Reading the interface of a minibinder against a nucleoside deaminase

Our starting design is a 67-residue minibinder that lays two helices and a loop against a nucleoside deaminase from Gluconacetobacter. Every structure here, and every gain, loss or tie, is a computational estimate rather than a measurement.

Target sequence: MHDAPFPQNATPMDLDMLRQAIALSAEARAAGRHPFAALVADADGRVVSQAINNSMPPEGDPTQHAELQAVAEAARILPPETLADCTLYTSAEPCCMCAGAVYWTNIRRVVYGLSEHALLGLTGAHPENPTFSLPCREVFARGQHMVTVLGPLLEDEAAGPHLGFWCDATPAG

Starting binder: QKYFERFGFPDAKSYFKEVAKKAVKYNPGITREEFLKRMRNVMKQEGFSEEEFQKYKPMYIKIFDAQ

Co-folded model of the target and the binder:
């Protein structure tokens, strides 16, 4: 799959939930954090958990990505068979760490906004965002159960909270 | 080739073409010099040499000029 997105059928509920995650990513930026957010919704469209990025010390640590936090919280609330009917909605394509968290929590569906390659173009390889070269679809393809992935969706909207965020000269140290 | 198929792209050229398009789209007002610097850094992060960057540079310039 390439310049054209992966084939996918998003529902109106998927788009509504993804917009909520994108709005939350703008809140993350307003709070001085990297502009990433995620939420987990059950099969009925109820939000089970949500999180914003908390990857910077001293308040957080590099593992506290929005996706990881959201799925971890959902897993403390719901049993695995219920989690299997949940969807992770996230403002940006999950990294391999977060893909592993989705897999282990038994969540079987991921919907994301901003693609990894679009984020890379936006950030210009900013050192505070040293991305892996291991996409979540590849991670899930290695598992013993399927995880459905939809995205990129609403990519221009998902990019909005990132505009101007990564352009400072901090990496030039 | 198989490497970039993991990201949904048939080859390196198509991958970097899309990264470059997004760099221009999401950084309004970026200068040509800064855009090319970012594409050099992106390629370096992906393990490509300066020589390979120079090979793709005409494509990046076309993308920048089309904005």
């Amino acid at each position: 799959m390439h310049d054209a997105p992966f084939p996918q059928n998003a529902t109106p509920m998927d788009l509504d939930m993804l917009r909520q995650a994108i709005a939350l990513s703008a809140e993350a930026r307003a709070a001085g954090r990297h502009p990433f957010a995620a939420l987990v919704a059950d099969a009925d469209g109820r939000v089970v958990s949500q999180a914003i990025n908390n990857s910077m010390p001293p308040e957080g640590d590099p593992t506290q990505h929005a996706e990881l936090q959201a799925v971890a919280e959902a897993a403390r609330i719901l049993p695995p068979e219920t989690l299997a009917d949940c969807t992770l909605y996230t403002s940006a394509e999950p990294c391999c760490m977060c893909a592993g968290a989705v897999y282990w929590t038994n969540i079987r569906r991921v919907v994301y906004g901003l693609s990894e390659h679009a984020l890379l173009g936006l950030t210009g390889a900013h050192p505070e965002n040293p991305t892996f070269s291991l996409p979540c679809r590849e991670v899930f393809a290695r598992g013993q159960h399927m995880v459905t992935v939809l995205g990129p969706l609403l990519e221009d909207e998902a990019a909005g909270p990132h505009l101007g965020f990564w352009c400072d000269a901090t990496p030039a140290g | 080739q198989k490497y970039f198929e993991r990201f949904g792209f048939p080859d390196a050229k198509s991958y970097f073409k899309e990264v470059a398009k997004k760099a221009v789209k999401y950084n309004p007002g970026i200068t040509r010099e800064e855009f090319l610097k970012r594409m050099r850094n992106v390629m370096k992060q992906e393990g490509f040499s300066e020589e390979e960057f120079q090979k793709y540079k005409p494509m990046y310039i076309k993308i920048f000029d089309a904005q």

On the binder's first helix, Y15 and V19 rest against target H117, A23 faces target G121, and Y26 lies across target L122, D156, A159 and L163. Binder K22 and K25 form salt bridges with target E155 and D156. On the second helix, V42 meets target L120 and G124, while R38, Q45 and E46 supply hydrogen bonds. Binder loop residues R6 and F7 lean on target P135.

Does a design with A23->M and V42->W bind better or worse? Far worse, by prediction, with no reliable placement on the target. Binder A23 and V42 sit against target glycines, where the backbone comes close, so larger side chains probably lack room. Either mutation could be responsible.

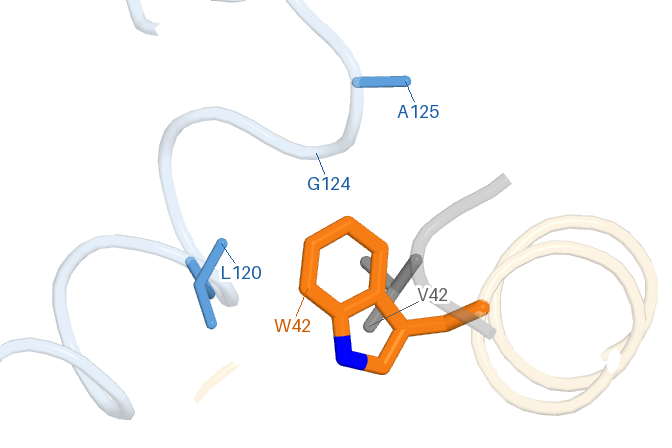
V42->W near target L120, G124 and A125, with the old side chain gray, the new one orange and target residues blue. Dashes in these pictures mark polar contacts in a single prediction; the text follows the consensus of the predictions, so the two can differ.

What does R38->K do to recognition of the target? Predicted recognition is essentially the same. Lysine keeps the positive charge, the hydrogen bond to the backbone of target L122 and the contact with target G124. We stay with the starting design.

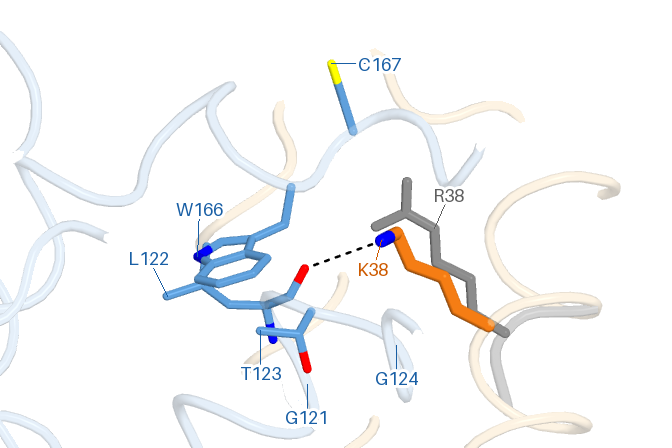
R38->K beside target L122, T123 and G124.

Do F7->L and R38->K together make the binder bind better? No, computed binding stays about the same. Leucine keeps target P135 but gives up S133, while lysine adds a backbone hydrogen bond to target T123. Small gains and losses may cancel, and neither mutation is kept.

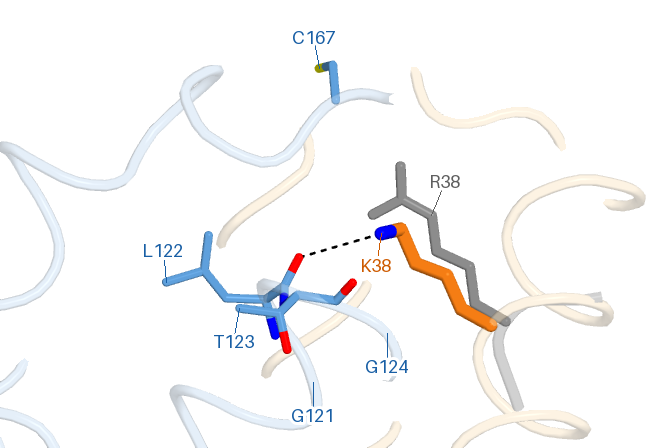
R38->K with target G121 through G124 and C167.

How does a design with F9->I, S14->T and R38->E fare? It fares far worse in the model and finds no convincing pose. Glutamate cannot donate the hydrogen bond that binder R38 gives to the backbone of target L122, a plausible cause. But the F9 ring against target H117 goes too, and S14, though without a steady contact, cannot be cleared.

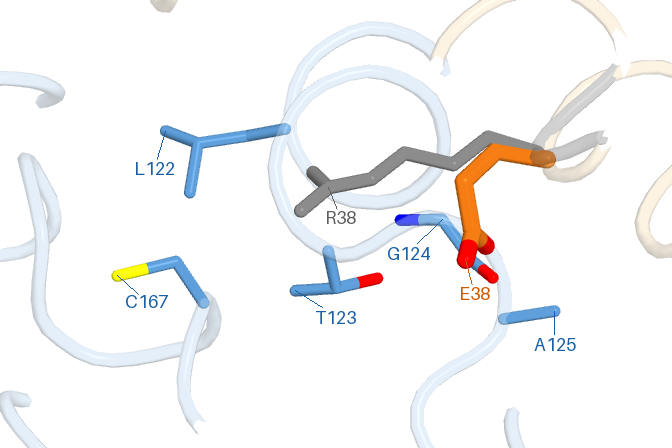
R38->E, overlaid on the earlier pose, near target L122 and G124.

Do A23->V and Q45->M compromise binding? Yes, predicted binding is compromised, and the placement becomes uncertain. Valine may crowd target G121, while methionine lacks the amide that bonds binder Q45 to target T131.

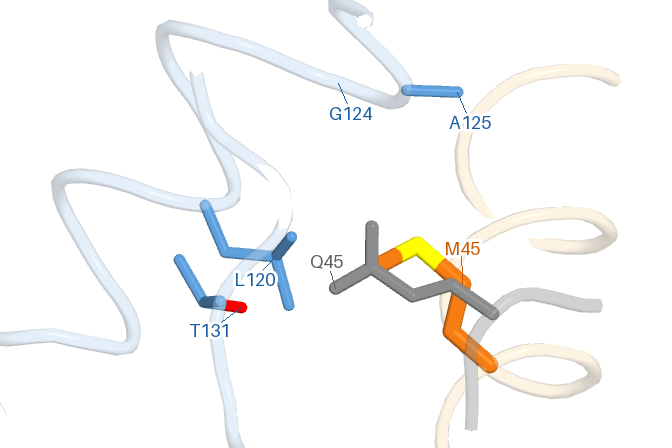
Q45->M near target A125 and T131.

Is binding stronger or weaker with G8->A and P10->I? Neither, as it is modelled to be about the same. Alanine turns a glancing touch into packing against target P5 and F6, binder position 10 still has no steady partner, and binder R6 loses target P135. A new contact need not bring a gain, and the starting design stands.

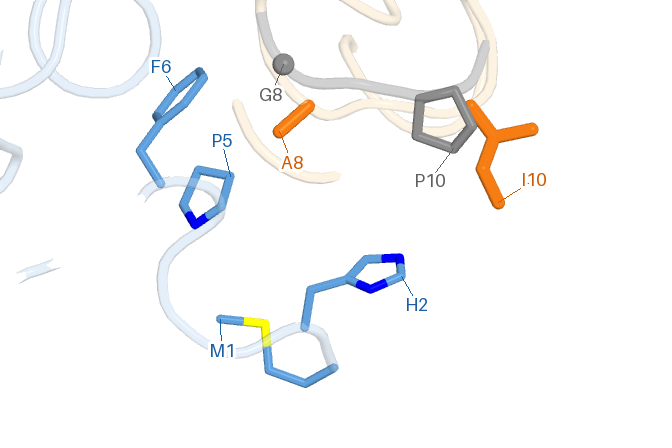
G8->A and P10->I with target M1, H2, P5 and F6.

How do D11->E, R38->H and E46->K affect recognition? Predicted recognition suffers badly, leaving no dependable pose. Histidine is shorter than arginine and mostly neutral, so it may miss the backbone of target L122. Binder E46, bonded to target S133, reverses charge at the same time, and D11 has no lasting contact. We cannot separate the three effects.

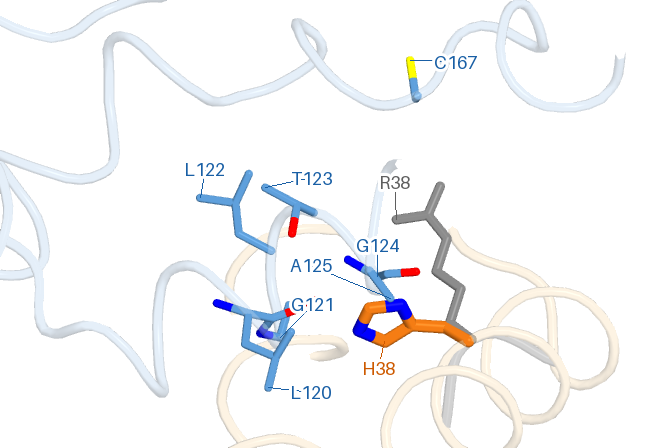
R38->H, overlaid on the earlier pose, near target L122, T123 and G124.

Do A23->Q and Y26->P improve binding? No, the design is expected to bind far worse, and its pose is unresolved. Proline removes the ring that spans target L122, A159 and L163 and the hydroxyl that bonds to target D156, and it may distort the helix. Glutamine also puts bulk opposite target G121.

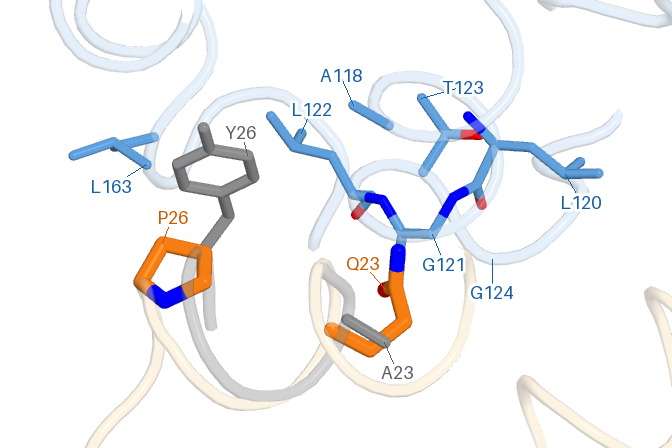
Y26->P and A23->Q, overlaid on the earlier pose, near target G121, L122 and L163.

How does the combination of R6->P, F7->S and R38->K fare? It fares better in the prediction and becomes the best design so far. Binder P6 keeps target E138, S7 only grazes target P135, and K38 retains the backbone bond to target L122. These thinner contacts do not explain the gain. Since R38->K alone is neutral, the loop mutations probably matter, perhaps because proline restricts the loop's shape. All three carry forward.

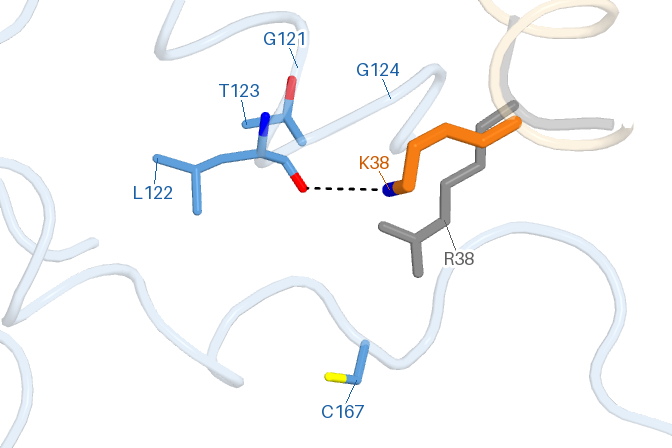
R38->K alongside target G121, L122 and G124.

Is binding compromised by Y26->R and E46->S? Yes, severely in the model, which cannot place the binder with confidence. Arginine is probably a poor substitute for a ring on the nonpolar target residues L122, A159 and L163. Serine may also be too short to reach target S133 as glutamate does.

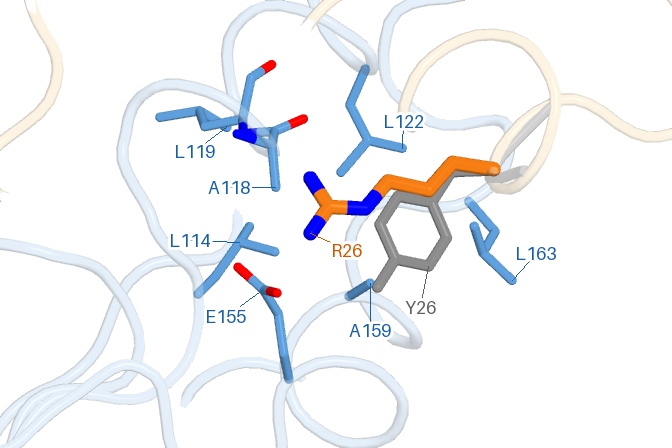
Y26->R, overlaid on the earlier pose, near target L122, A159 and L163.

Does a design with S7->Y, K22->N and N41->T hold the target more or less tightly than the best design so far? Less tightly, as predicted binding drops. Tyrosine gains packing against target E116 and P135, and binder position 41 still only brushes the surface. Asparagine at 22 loses the salt bridge to target E155 and the contact with target H117, which may outweigh the added packing.

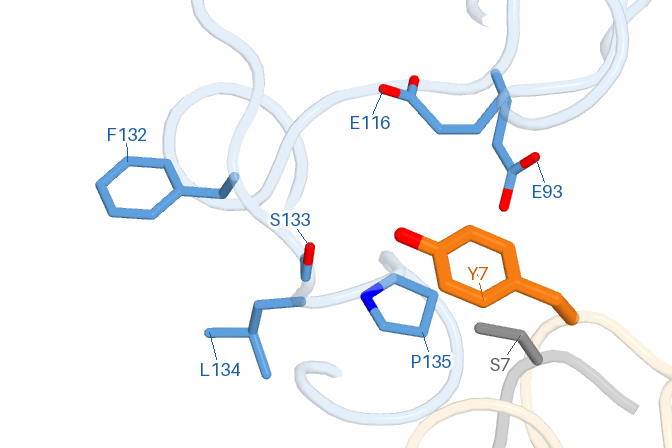
S7->Y near target E116, S133 and P135.

What happens to recognition with K17->R and E46->K? Computed recognition improves, and both mutations join the best design so far. Binder K46 keeps the hydrogen bond to target S133 and adds one to the backbone of target T131, whose carbonyl can accept a bond from lysine but not from glutamate. Binder S7 also gains a bond to target E138. Position 17 has no steady contact before or after, so K46 is the likelier contributor, even though it appeared earlier in a losing combination.

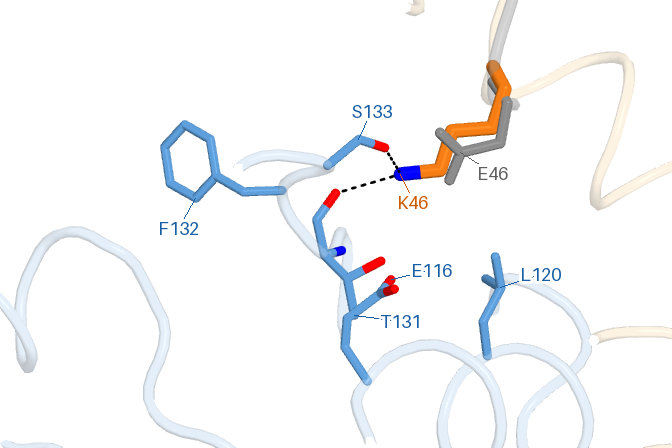
E46->K beside target T131, F132 and S133.

Do A23->L and K25->F make the binder bind better? No, it is predicted to bind far worse. It adopts a different pose, with L23 on target I77 and F25 on target R46. Crowding at target G121 and loss of the salt bridge to target D156 could each disfavor the original site.

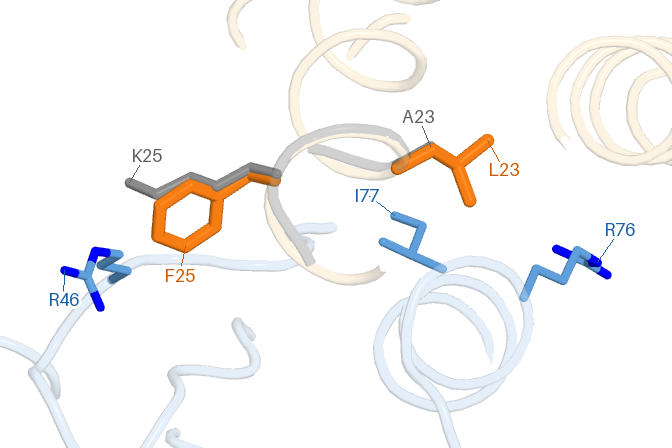
A23->L and K25->F near target R46, R76 and I77, with the earlier binder superimposed.

How does a design with Y15->F and K25->M fare? It fares far worse by calculation, with no trustworthy pose. Both swaps roughly preserve size, but phenylalanine lacks the hydroxyl for the bond to target E116, and methionine lacks the charge that pairs with target D156. At least one of these polar links seems important.

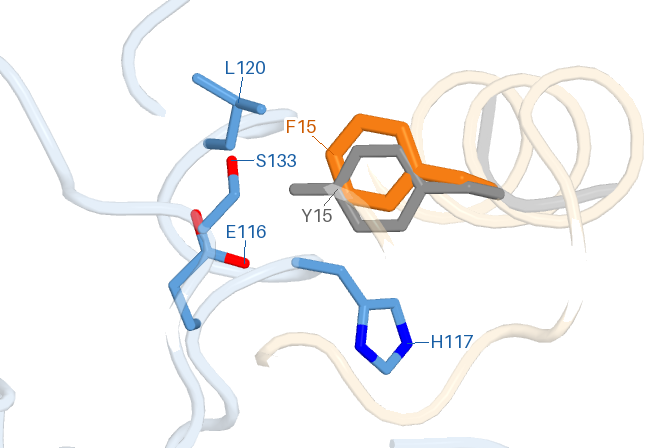
Y15->F, overlaid on the earlier pose, near target E116, H117 and L120.

Do S7->G and K46->E compromise binding? Yes, predicted binding falls sharply. Glutamate still bonds to target S133 but loses the backbone of T131, while glycine gives up target E138. Binder N41 also loses its bond to the backbone of target G124. This supports a role for K46 without isolating it, and we keep S7 and K46.

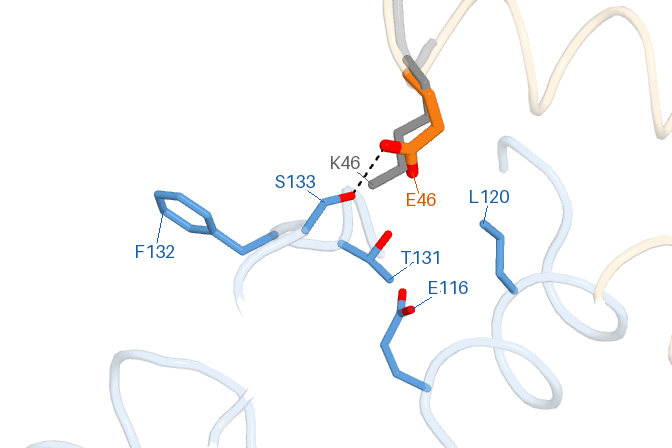
K46->E beside target T131, F132 and S133.

Is binding stronger or weaker with E5->I? Stronger, as modelled binding improves, and the mutation is kept. Neither side chain holds a steady contact with the target, but the neighboring binder P6 now settles against target S133 and P135. The benefit is probably indirect, through the shape of the loop.

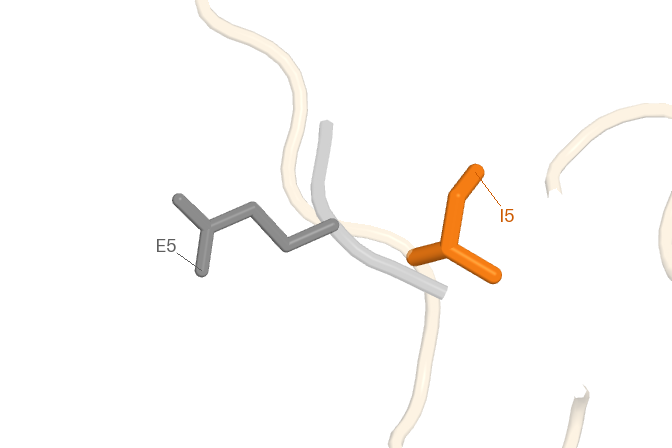
E5->I, with no target residue near enough to be drawn.

This design is the best overall, and its predicted binding is far better than the start's, with a confidently modelled interface. It carries E5->I, R6->P, F7->S, K17->R, R38->K and E46->K.

Final binder: QKYFIPSGFPDAKSYFREVAKKAVKYNPGITREEFLKKMRNVMKQKGFSEEEFQKYKPMYIKIFDAQ

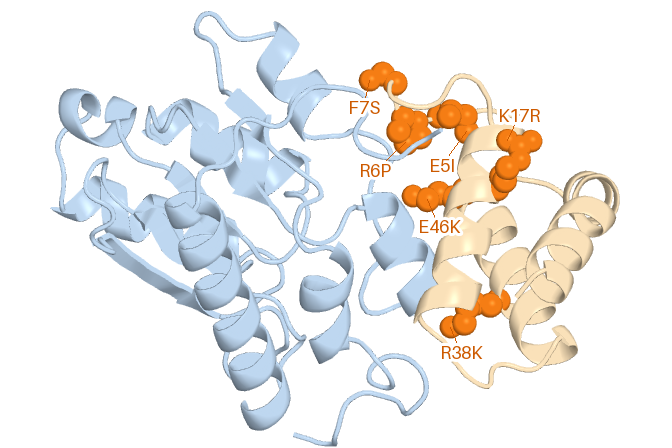
The whole final complex, with the target pale blue, the binder pale orange and side chains that differ from the start as orange spheres.

So what does this target want? On the binder's first helix, the predictions favor a small alanine at 23 opposite target G121, tyrosines at 15 and 26 that combine packing with bonds to target E116 and D156, and lysines at 22 and 25 facing target E155 and D156. On the second helix, they favor a compact valine at 42 and long, positive hydrogen bond donors at 38 and 46, reaching the target backbone at L122 and T131. In the loop, they favor I5, P6 and S7, the last two lying against target S133, P135 and E138.

The predictions disfavor designs that add bulk opposite the target's glycines, replace the binder's interface tyrosines, remove its salt bridges or put glutamate or histidine at 38. Most of these lessons come from mutations made together, so each single position's preference remains an inference.